# Designing a nanobody against a Maritalea cupin

The target was a cupin 2 conserved barrel domain-containing protein from Maritalea, possibly just one domain of it.

Target sequence: MRVKFDDLLEKLPGPATRKWPNGVWFAPAFNSDTLSVQLYTPKTGTYPTPPGVNIIYLAIRGRADVSISGVRHDMQIGDVVPVEADVPHEFVSFTSDFAVYVVFWRSLAQIKKREKAKAEAKRKAEENA

Starting nanobody (VHH): QVQLQESGGGLVQPGGSLRLSCAASGTSLEIKETGWYRQAPGKERELVASIDMFNDTDYAESVEGRFTISRDNVKNTLYLQMNSLKPEDTAMYYCRDDFTDSWGQGTQVTVSS

Co-folded model of the target and the binder:
């Protein structure tokens, strides 16, 4: 299966909402149990990243500066920027045409940790019933 | 504009089953977390079940093992399969998209003999 950049871009922005008054600037391309790929075209405001999730940014159009733990990095077309779970980062400047694929993913260790936490919570719930 | 429309509620006897649907437009239910909430008369709205971008699910203790949340990404629709229904499950059920903080108008579920 092939997901075309132009088809994703055509969906943006999603409509303005109370939470996102400038619209929704993410379009999902592919989701699985361990990985989600979304097209992101940042405008204004800061989208919070999900806690405990690793990120890979794949720059596909324009350019940006990204701050990772306070250190600025130049991002150009074709660049790959990994960000480990819960590491602070933000796009501090970018061209108006900047577009990036965002890969949200979980490691095997993170999957196992979450499965263990779910099993523990279920066991405790059964003990308290 | 974001719209979430629930359907599938109704009157059912204890032990019965219902399947709720939430059709979404103006947002994709795949972006972050979506879920079902319920509110019984005189009570606070509570989370029933949620599903995230990785299809990872969580359930309220009171419905664990009886309810199943699922999502059809092609139809952009969220489901709640409710089995072994009890009178305590009587409530208005709401679909929520966490990413946009959007709510549906709700569908009534009544479990009564």
């Amino acid at each position: 299966m092939r997901v075309k950049f132009d088809d994703l871009l055509e969906k943006l922005p999603g409509p303005a909402t109370r939470k996102w008054p400038n619209g929704v600037w993410f379009a999902p391309a592919f989701n699985s149990d361990t990985l989600s790929v979304q097209l992101y075209t940042p405008k204004t405001g800061t989208y919070p990243t999900p806690p405990g999730v690793n990120i890979i940014y794949l720059a596909i159009r324009g350019r940006a500066d990204v701050s990772i733990s306070g250190v600025r990095h130049d991002m150009q077309i074709g660049d790959v920027v990994p960000v480990e779970a819960d590491v602070p980062h933000e796009f501090v400047s970018f061209t108006s045409d900047f577009a990036v694929y965002v890969v949200f993913w979980r490691s095997l260790a993170q999957i196992k940790k979450r499965e263990k936490a779910k099993a523990e919570a279920k066991r405790k719930a059964e003990e308290n019933a | 504009q974001v719209q979430l429309q629930e359907s599938g509620g109704g009157l059912v006897q204890p032990g019965g089953s219902l399947r709720l649907s939430c059709a979404a437009s103006g947002t994709s239910l795949e972006i972050k977390e979506t879920g079902w909430y319920r509110q019984a008369p005189g009570k606070e709205r509570e989370l029933v079940a949620s599903i995230d971008m990785f299809n990872d699910t969580d359930y309220a203790e009171s419905v664990e093992g009886r309810f199943t949340i699922s999502r059809d990404n092609v139809k952009n629709t969220l489901y709640l399969q409710m089995n072994s229904l009890k009178p305590e499950d009587t409530a208005m059920y709401y679909c929520r998209d966490d990413f946009t903080d959007s709510w549906g108008q709700g569908t009534q579920v009544t479990v009564s003999s």

The site spanned target strands (including F26, P28, N31, Q38 and F104), loops (including K19, W20, P50 and R106) and a helical stretch bearing R114 and K118. Numbering runs sequentially along each chain and follows no antibody scheme.

Every structure and binding outcome here was computed, with no experimental measurement behind it. A script chose the replacements, all in the binder, and each mutant was compared with the baseline, the best design up to that point.

## 1. D56H and F99D

D56H with F99D was a probable large impairment to binding. In CDR2, D56 had formed salt bridges with target R106, R114 and K118. In CDR3, F99 had lain against target W20, V24 and Y47. The mutant had no reliable pose. Losing the acid or putting charge on a nonpolar patch could each have been responsible.

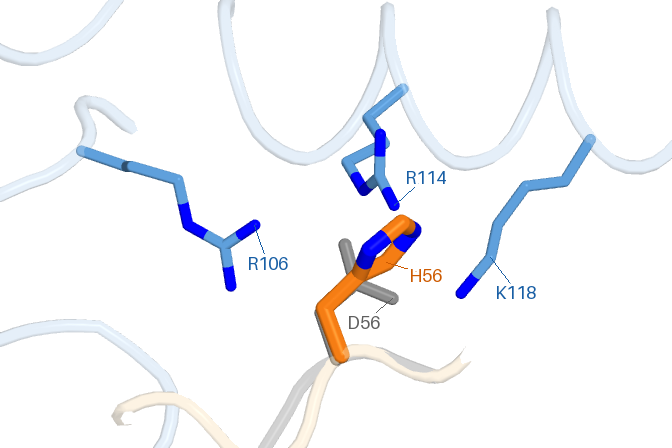
D56H laid onto the earlier pose near target R106, R114 and K118, with the old side chain gray, the new one orange and target residues blue. Throughout, dashed lines are the polar contacts of just the one model drawn; the description keeps to bonds found in a majority of the models.

## 2. F54M

Applied to this binder, F54M was predicted to be highly detrimental to binding. The CDR2 phenylalanine had nestled among target D33, T34, L35, V53, F104, W105 and R106. Methionine is also hydrophobic, but flexible and without a ring. No dependable pose emerged, so the contacts could not explain the drop.

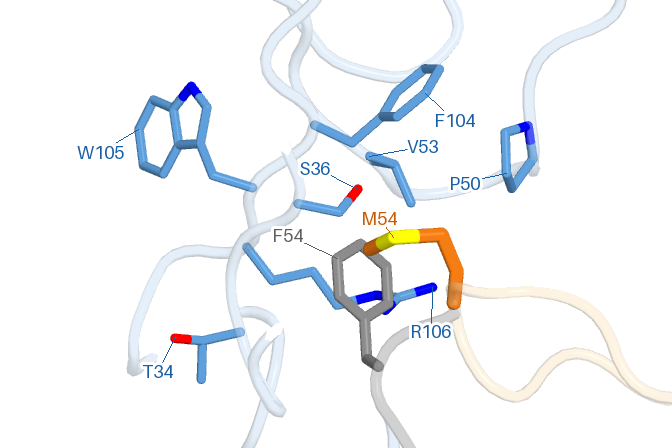
F54M with target T34, V53, F104, W105 and R106.

## 3. E30N and F54D

Modelling placed E30N with F54D far below the baseline, with its position on the target unresolved. E30, in CDR1, had rested on target P28 and N31, with a backbone hydrogen bond to N31. Aspartate at binder position 54 plausibly suited its partly hydrophobic surroundings poorly, although the two replacements were not separated.

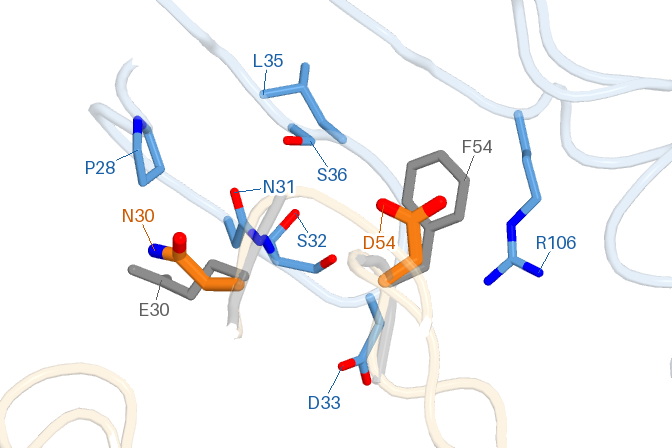
F54D and E30N laid onto the earlier pose near target P28, N31, D33, L35 and R106.

## 4. E30D and D56P

E30D with D56P appeared to compromise predicted binding, and gave no trustworthy pose. Aspartate shortened the side chain that had reached target P28 and N31. Proline removed the charge facing target R106, R114 and K118 and constrained the CDR2 backbone. Either could have mattered.

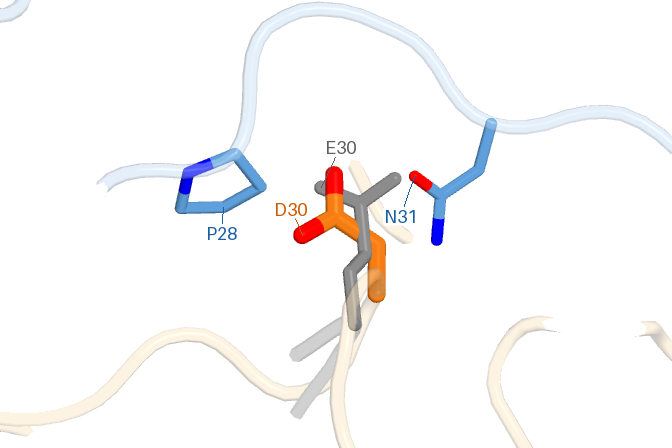
E30D laid onto the earlier pose beside target P28 and N31.

## 5. D56E and T57S

Against the baseline, D56E with T57S was predicted to bind much more weakly. Both CDR2 replacements were conservative: glutamate lengthened the acid facing the target's basic cluster, and serine removed a methyl group from T57, whose backbone had hydrogen-bonded to target K118. Even so, the mutant could not be placed reliably.

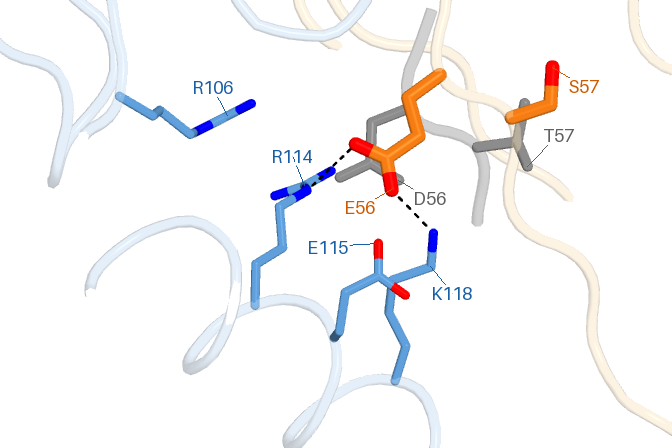
D56E and T57S with target R106, R114, E115 and K118.

## 6. F99P

F99P was a probable impairment to binding, and its pose was uncertain. F99 had offered target W20 both an aromatic ring and a backbone hydrogen bond. Proline has neither that ring nor an amide hydrogen, so it may have disturbed packing and backbone geometry together.

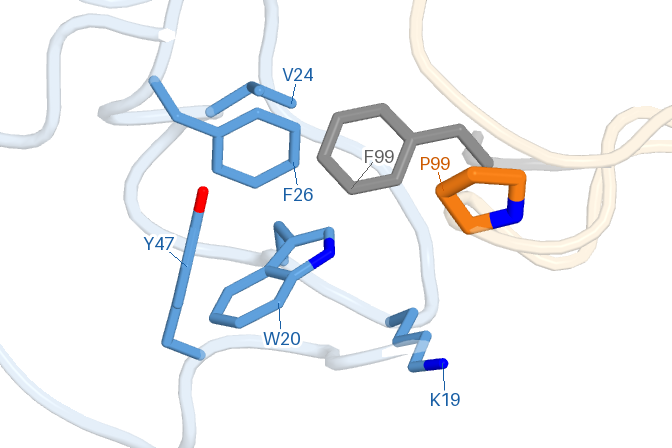
F99P with target K19, W20, V24, F26 and Y47.

## 7. D56E

On its own, D56E was predicted to be detrimental to binding, again without a convincing pose. Because the negative charge remained, the salt bridges to target R106, R114 and K118 presumably depended on aspartate's shorter reach. The drop was smaller than with T57S included, suggesting that the serine had added to that loss.

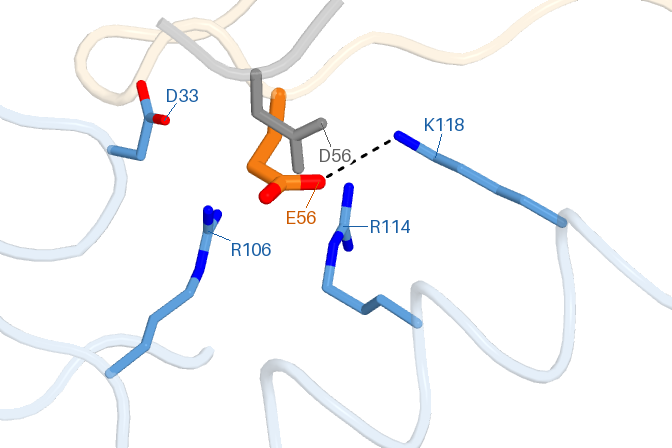
D56E with target D33, R106, R114 and K118.

## 8. G26S and F54M

The calculations put G26S with F54M below the baseline. G26, in CDR1, had only grazed target P15, whereas F54 had been surrounded by target residues. The loss was milder than for F54M alone, but without a credible pose the contacts could not say why. The starting design remained the baseline.

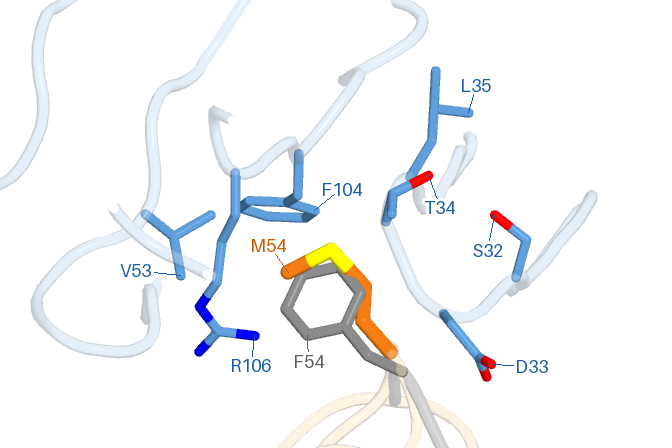
F54M with target D33, T34, L35, V53, F104 and R106.

## 9. K32L

K32L appeared to boost predicted binding. The CDR1 lysine had sat close to target K19, bringing positive charges together. Leucine removed that pairing and made nonpolar contact with target P50. Both relief of repulsion and new packing probably contributed, and this mutant became the baseline.

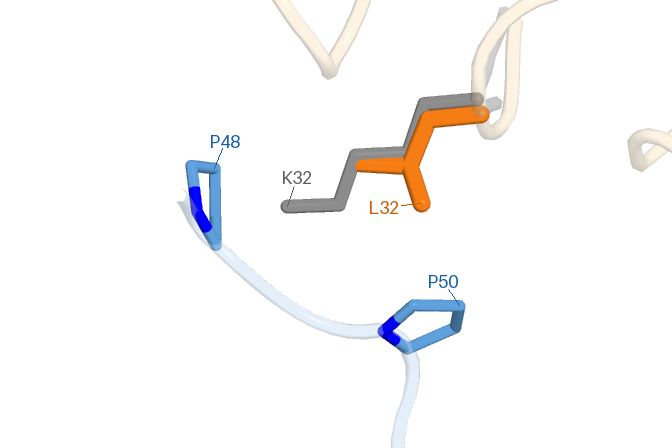
K32L beside target P48 and P50.

## 10. S28T

Compared with the new baseline, S28T was computed to bind more weakly. Threonine lay against target P28 just as the CDR1 serine had, but binder I31 lost its contact with target F26. The added methyl group may have nudged the loop, at a neighbor's expense.

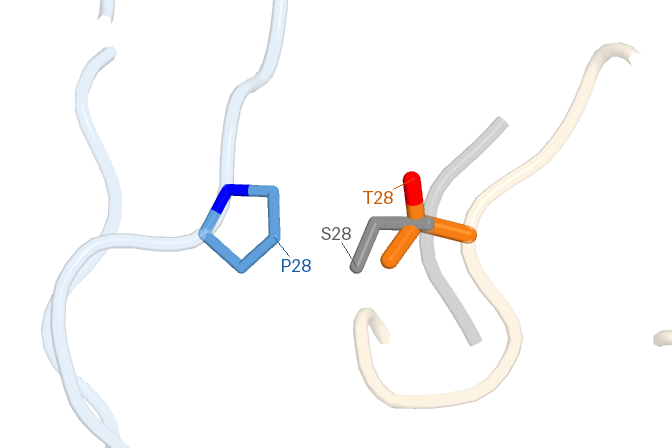
S28T beside target P28.

## 11. E30L and T34S

E30L with T34S, both in CDR1, was a probable improvement in binding. Leucine kept contact with target P28 and N31, though glutamate's backbone hydrogen bond to N31 disappeared. Binder N55 gained hydrogen bonds to target N31 and D33, and framework N73 gained one to N31. Binder position 34 made no lasting target contact before or after.

A nonpolar side chain plausibly suited the proline surface, but neither replacement was tested alone. Both were carried forward.

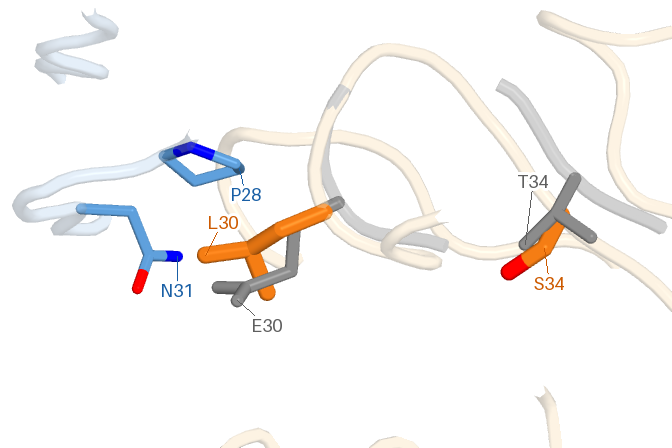
E30L and T34S with target P28 and N31.

## 12. I31V and D101G

Applied together, I31V and D101G were predicted to be strongly detrimental to binding. I31, in CDR1, had packed against target F26 and P28 and hydrogen-bonded to Q38 through its backbone. The smaller valine merely brushed Q38. In CDR3, glycine gave up D101's faint contact with target K19, and elsewhere binder N55 lost its hydrogen bonds to target N31 and D33. Lost hydrophobic packing was a plausible cause, though glycine's flexibility could also have contributed.

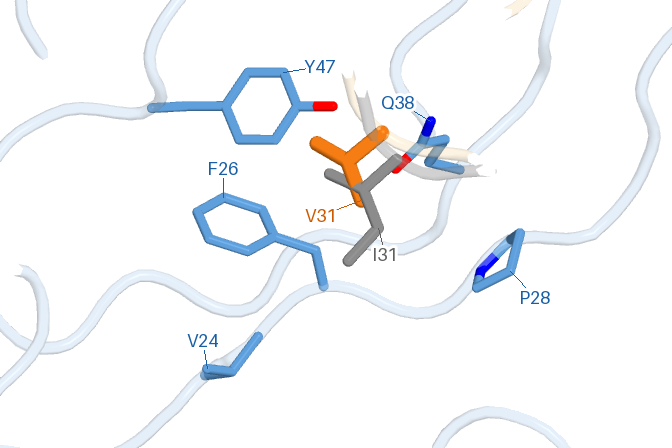
I31V with target V24, F26, P28, Q38 and Y47.

## 13. T27Q

Modelling ranked T27Q far below the baseline. The CDR1 threonine had scarcely reached target V24, and the longer glutamine settled against it. However, binder L30 lost target P28, while binder I31 lost both F26 and its backbone hydrogen bond to Q38. The new contact apparently came at the cost of seating the rest of the loop.

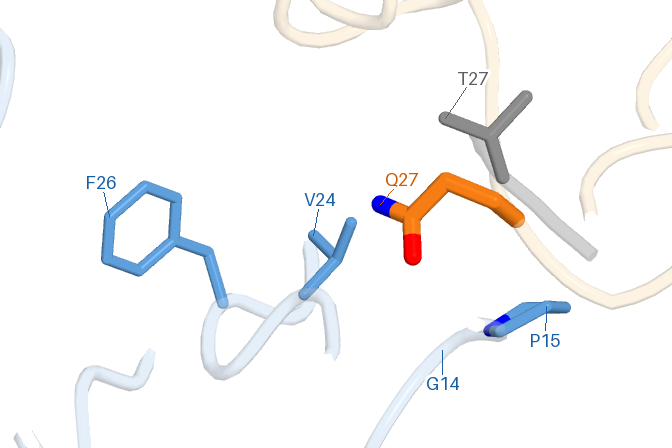
T27Q with target G14, P15, V24 and F26.

## 14. L32T and T100S

L32T with T100S appeared to compromise predicted binding. Threonine only skimmed target P50, where leucine had packed. In CDR3, serine exchanged T100's packing against target T17 for glancing contacts with T17, K19 and W20. Binder D101 gained contact with target K19, but binder F99 lost target P48 and its backbone hydrogen bond to K19. Both replacements removed nonpolar bulk, which probably loosened the fit.

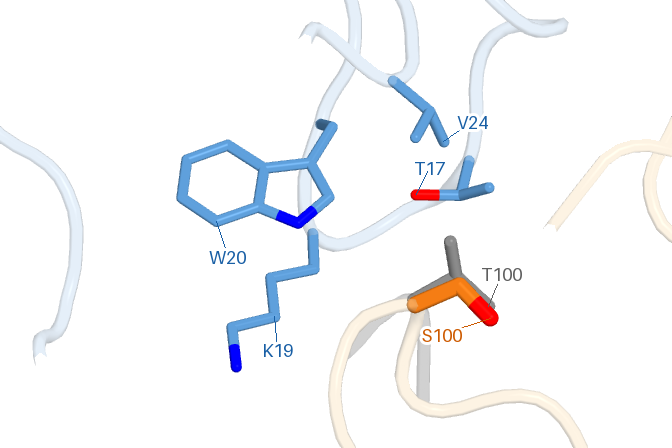
T100S with target T17, K19, W20 and V24.

## 15. F54Q

Relative to the baseline, F54Q was predicted to bind far more weakly, and no reliable pose was found. Glutamine put a polar amide where the ring had met target L35, V53, F104 and W105. Like the earlier aspartate, it was probably too polar for this pocket.

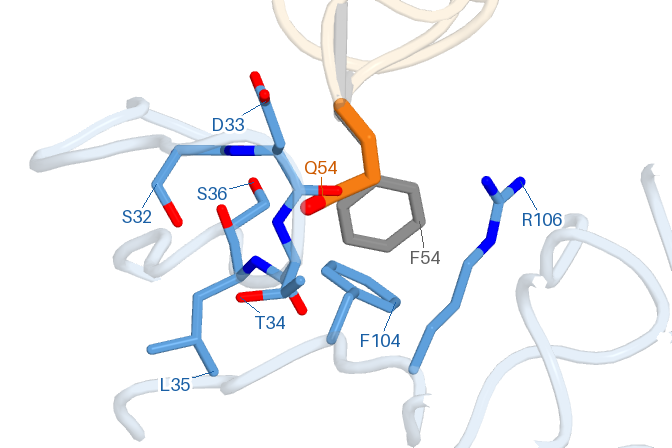
F54Q laid onto the earlier pose near target D33, T34, L35, F104 and R106.

## 16. F99M and T100H

F99M with T100H was a probable large impairment to binding. Methionine retained target W20 and V24, but lost F26, P48 and the backbone hydrogen bonds to K19 and W20. Histidine did not keep T100's contact with target T17. Binder D98 gained a backbone hydrogen bond to target K19, while binder N55 and N73 lost their bonds to target N31. This CDR3 pair seemed to fill the surface less well, though the cost could not be divided between them.

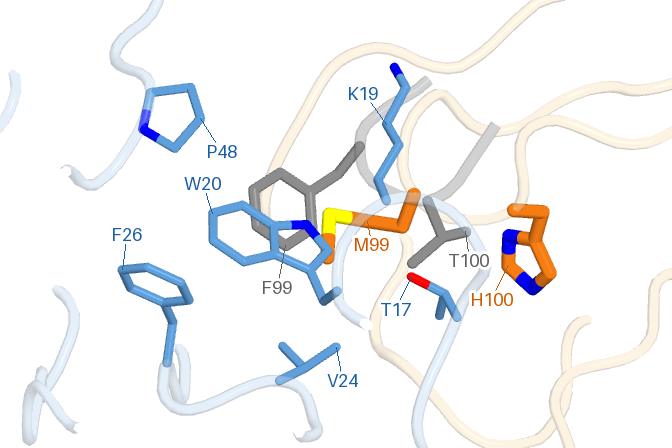
F99M and T100H with target T17, K19, W20, V24, F26 and P48.

## 17. F54M and D58S

Applied to this baseline, F54M with D58S was predicted to be beneficial for binding. Methionine kept the ring's target contacts except D33. In CDR2, serine gave up D58's marginal contacts with target K118 and K122. Binder L30 and D98 gained backbone hydrogen bonds to target Q38 and K19, respectively, while binder D56 lost its salt bridge to R106.

F54M had fared poorly in the starting design, so its effect may have depended on the altered CDR1 or on D58S, or the serine may have supplied the gain. Both replacements entered the baseline.

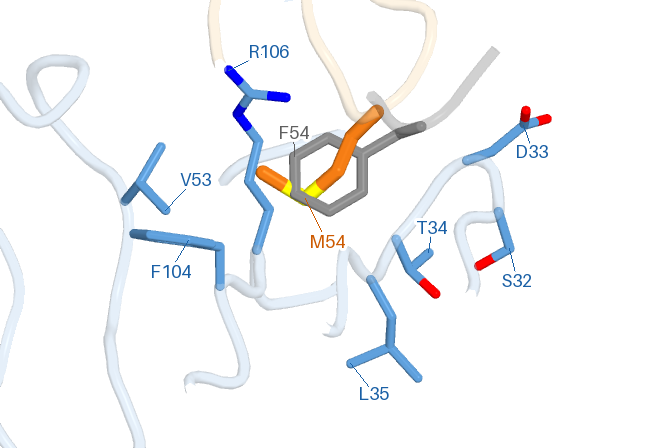
F54M with target D33, T34, L35, V53, F104 and R106.

## 18. D52V and D98G

The calculations placed D52V with D98G far below the baseline. Valine removed a CDR2 salt bridge to target R106, and the CDR3 backbone hydrogen bond to target K19 vanished with D98. The pose shifted: binder L32 reached target F26, M54 hydrogen-bonded to target N31, and D56 regained target R106. Meanwhile, binder V2 lost target T17, and L30 lost target N31 and Q38. One or both aspartates had probably helped hold the orientation.

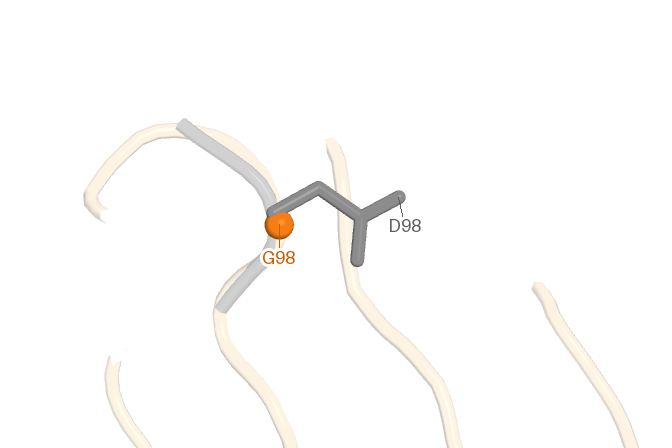
D98G, with the old binder laid onto the new pose and no target residue close enough to draw.

## What this target wants from a binder

The best design was mutant 17, carrying E30L, K32L, T34S, F54M and D58S. It was predicted to bind far better than the start, with moderate confidence in its modelled interface.

Final sequence: QVQLQESGGGLVQPGGSLRLSCAASGTSLLILESGWYRQAPGKERELVASIDMMNDTSYAESVEGRFTISRDNVKNTLYLQMNSLKPEDTAMYYCRDDFTDSWGQGTQVTVSS

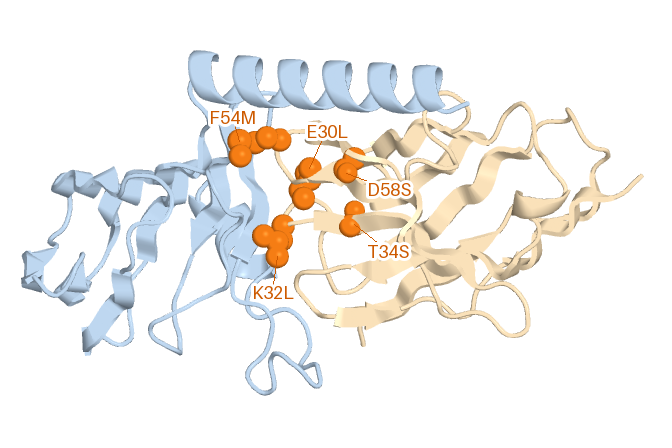
The final complex, with the target pale blue, the binder pale orange and side chains that differ from the start as orange spheres.

In CDR1, the predictions favored nonpolar side chains: L30 against target P28, I31 against target F26 and P28, and L32 against target P48, T49 and P50. They disfavored lysine at binder position 32, near target K19, and added bulk at binder positions 27 and 28.

In CDR2, they favored a large hydrophobe at position 54, facing target L35, V53, F104 and W105, with methionine succeeding only in the final combination. Short acids suited the basic patch, with binder D52 meeting target R106 and binder D56 meeting R114 and K118. In CDR3, they favored aromatic F99 against target W20, V24, F26 and P48, flanked by binder D98 and T100.

Overall, the predictions argued against polar residues at binder position 54, replacing F99, lengthening D56, and any new contact that unseated its neighbors.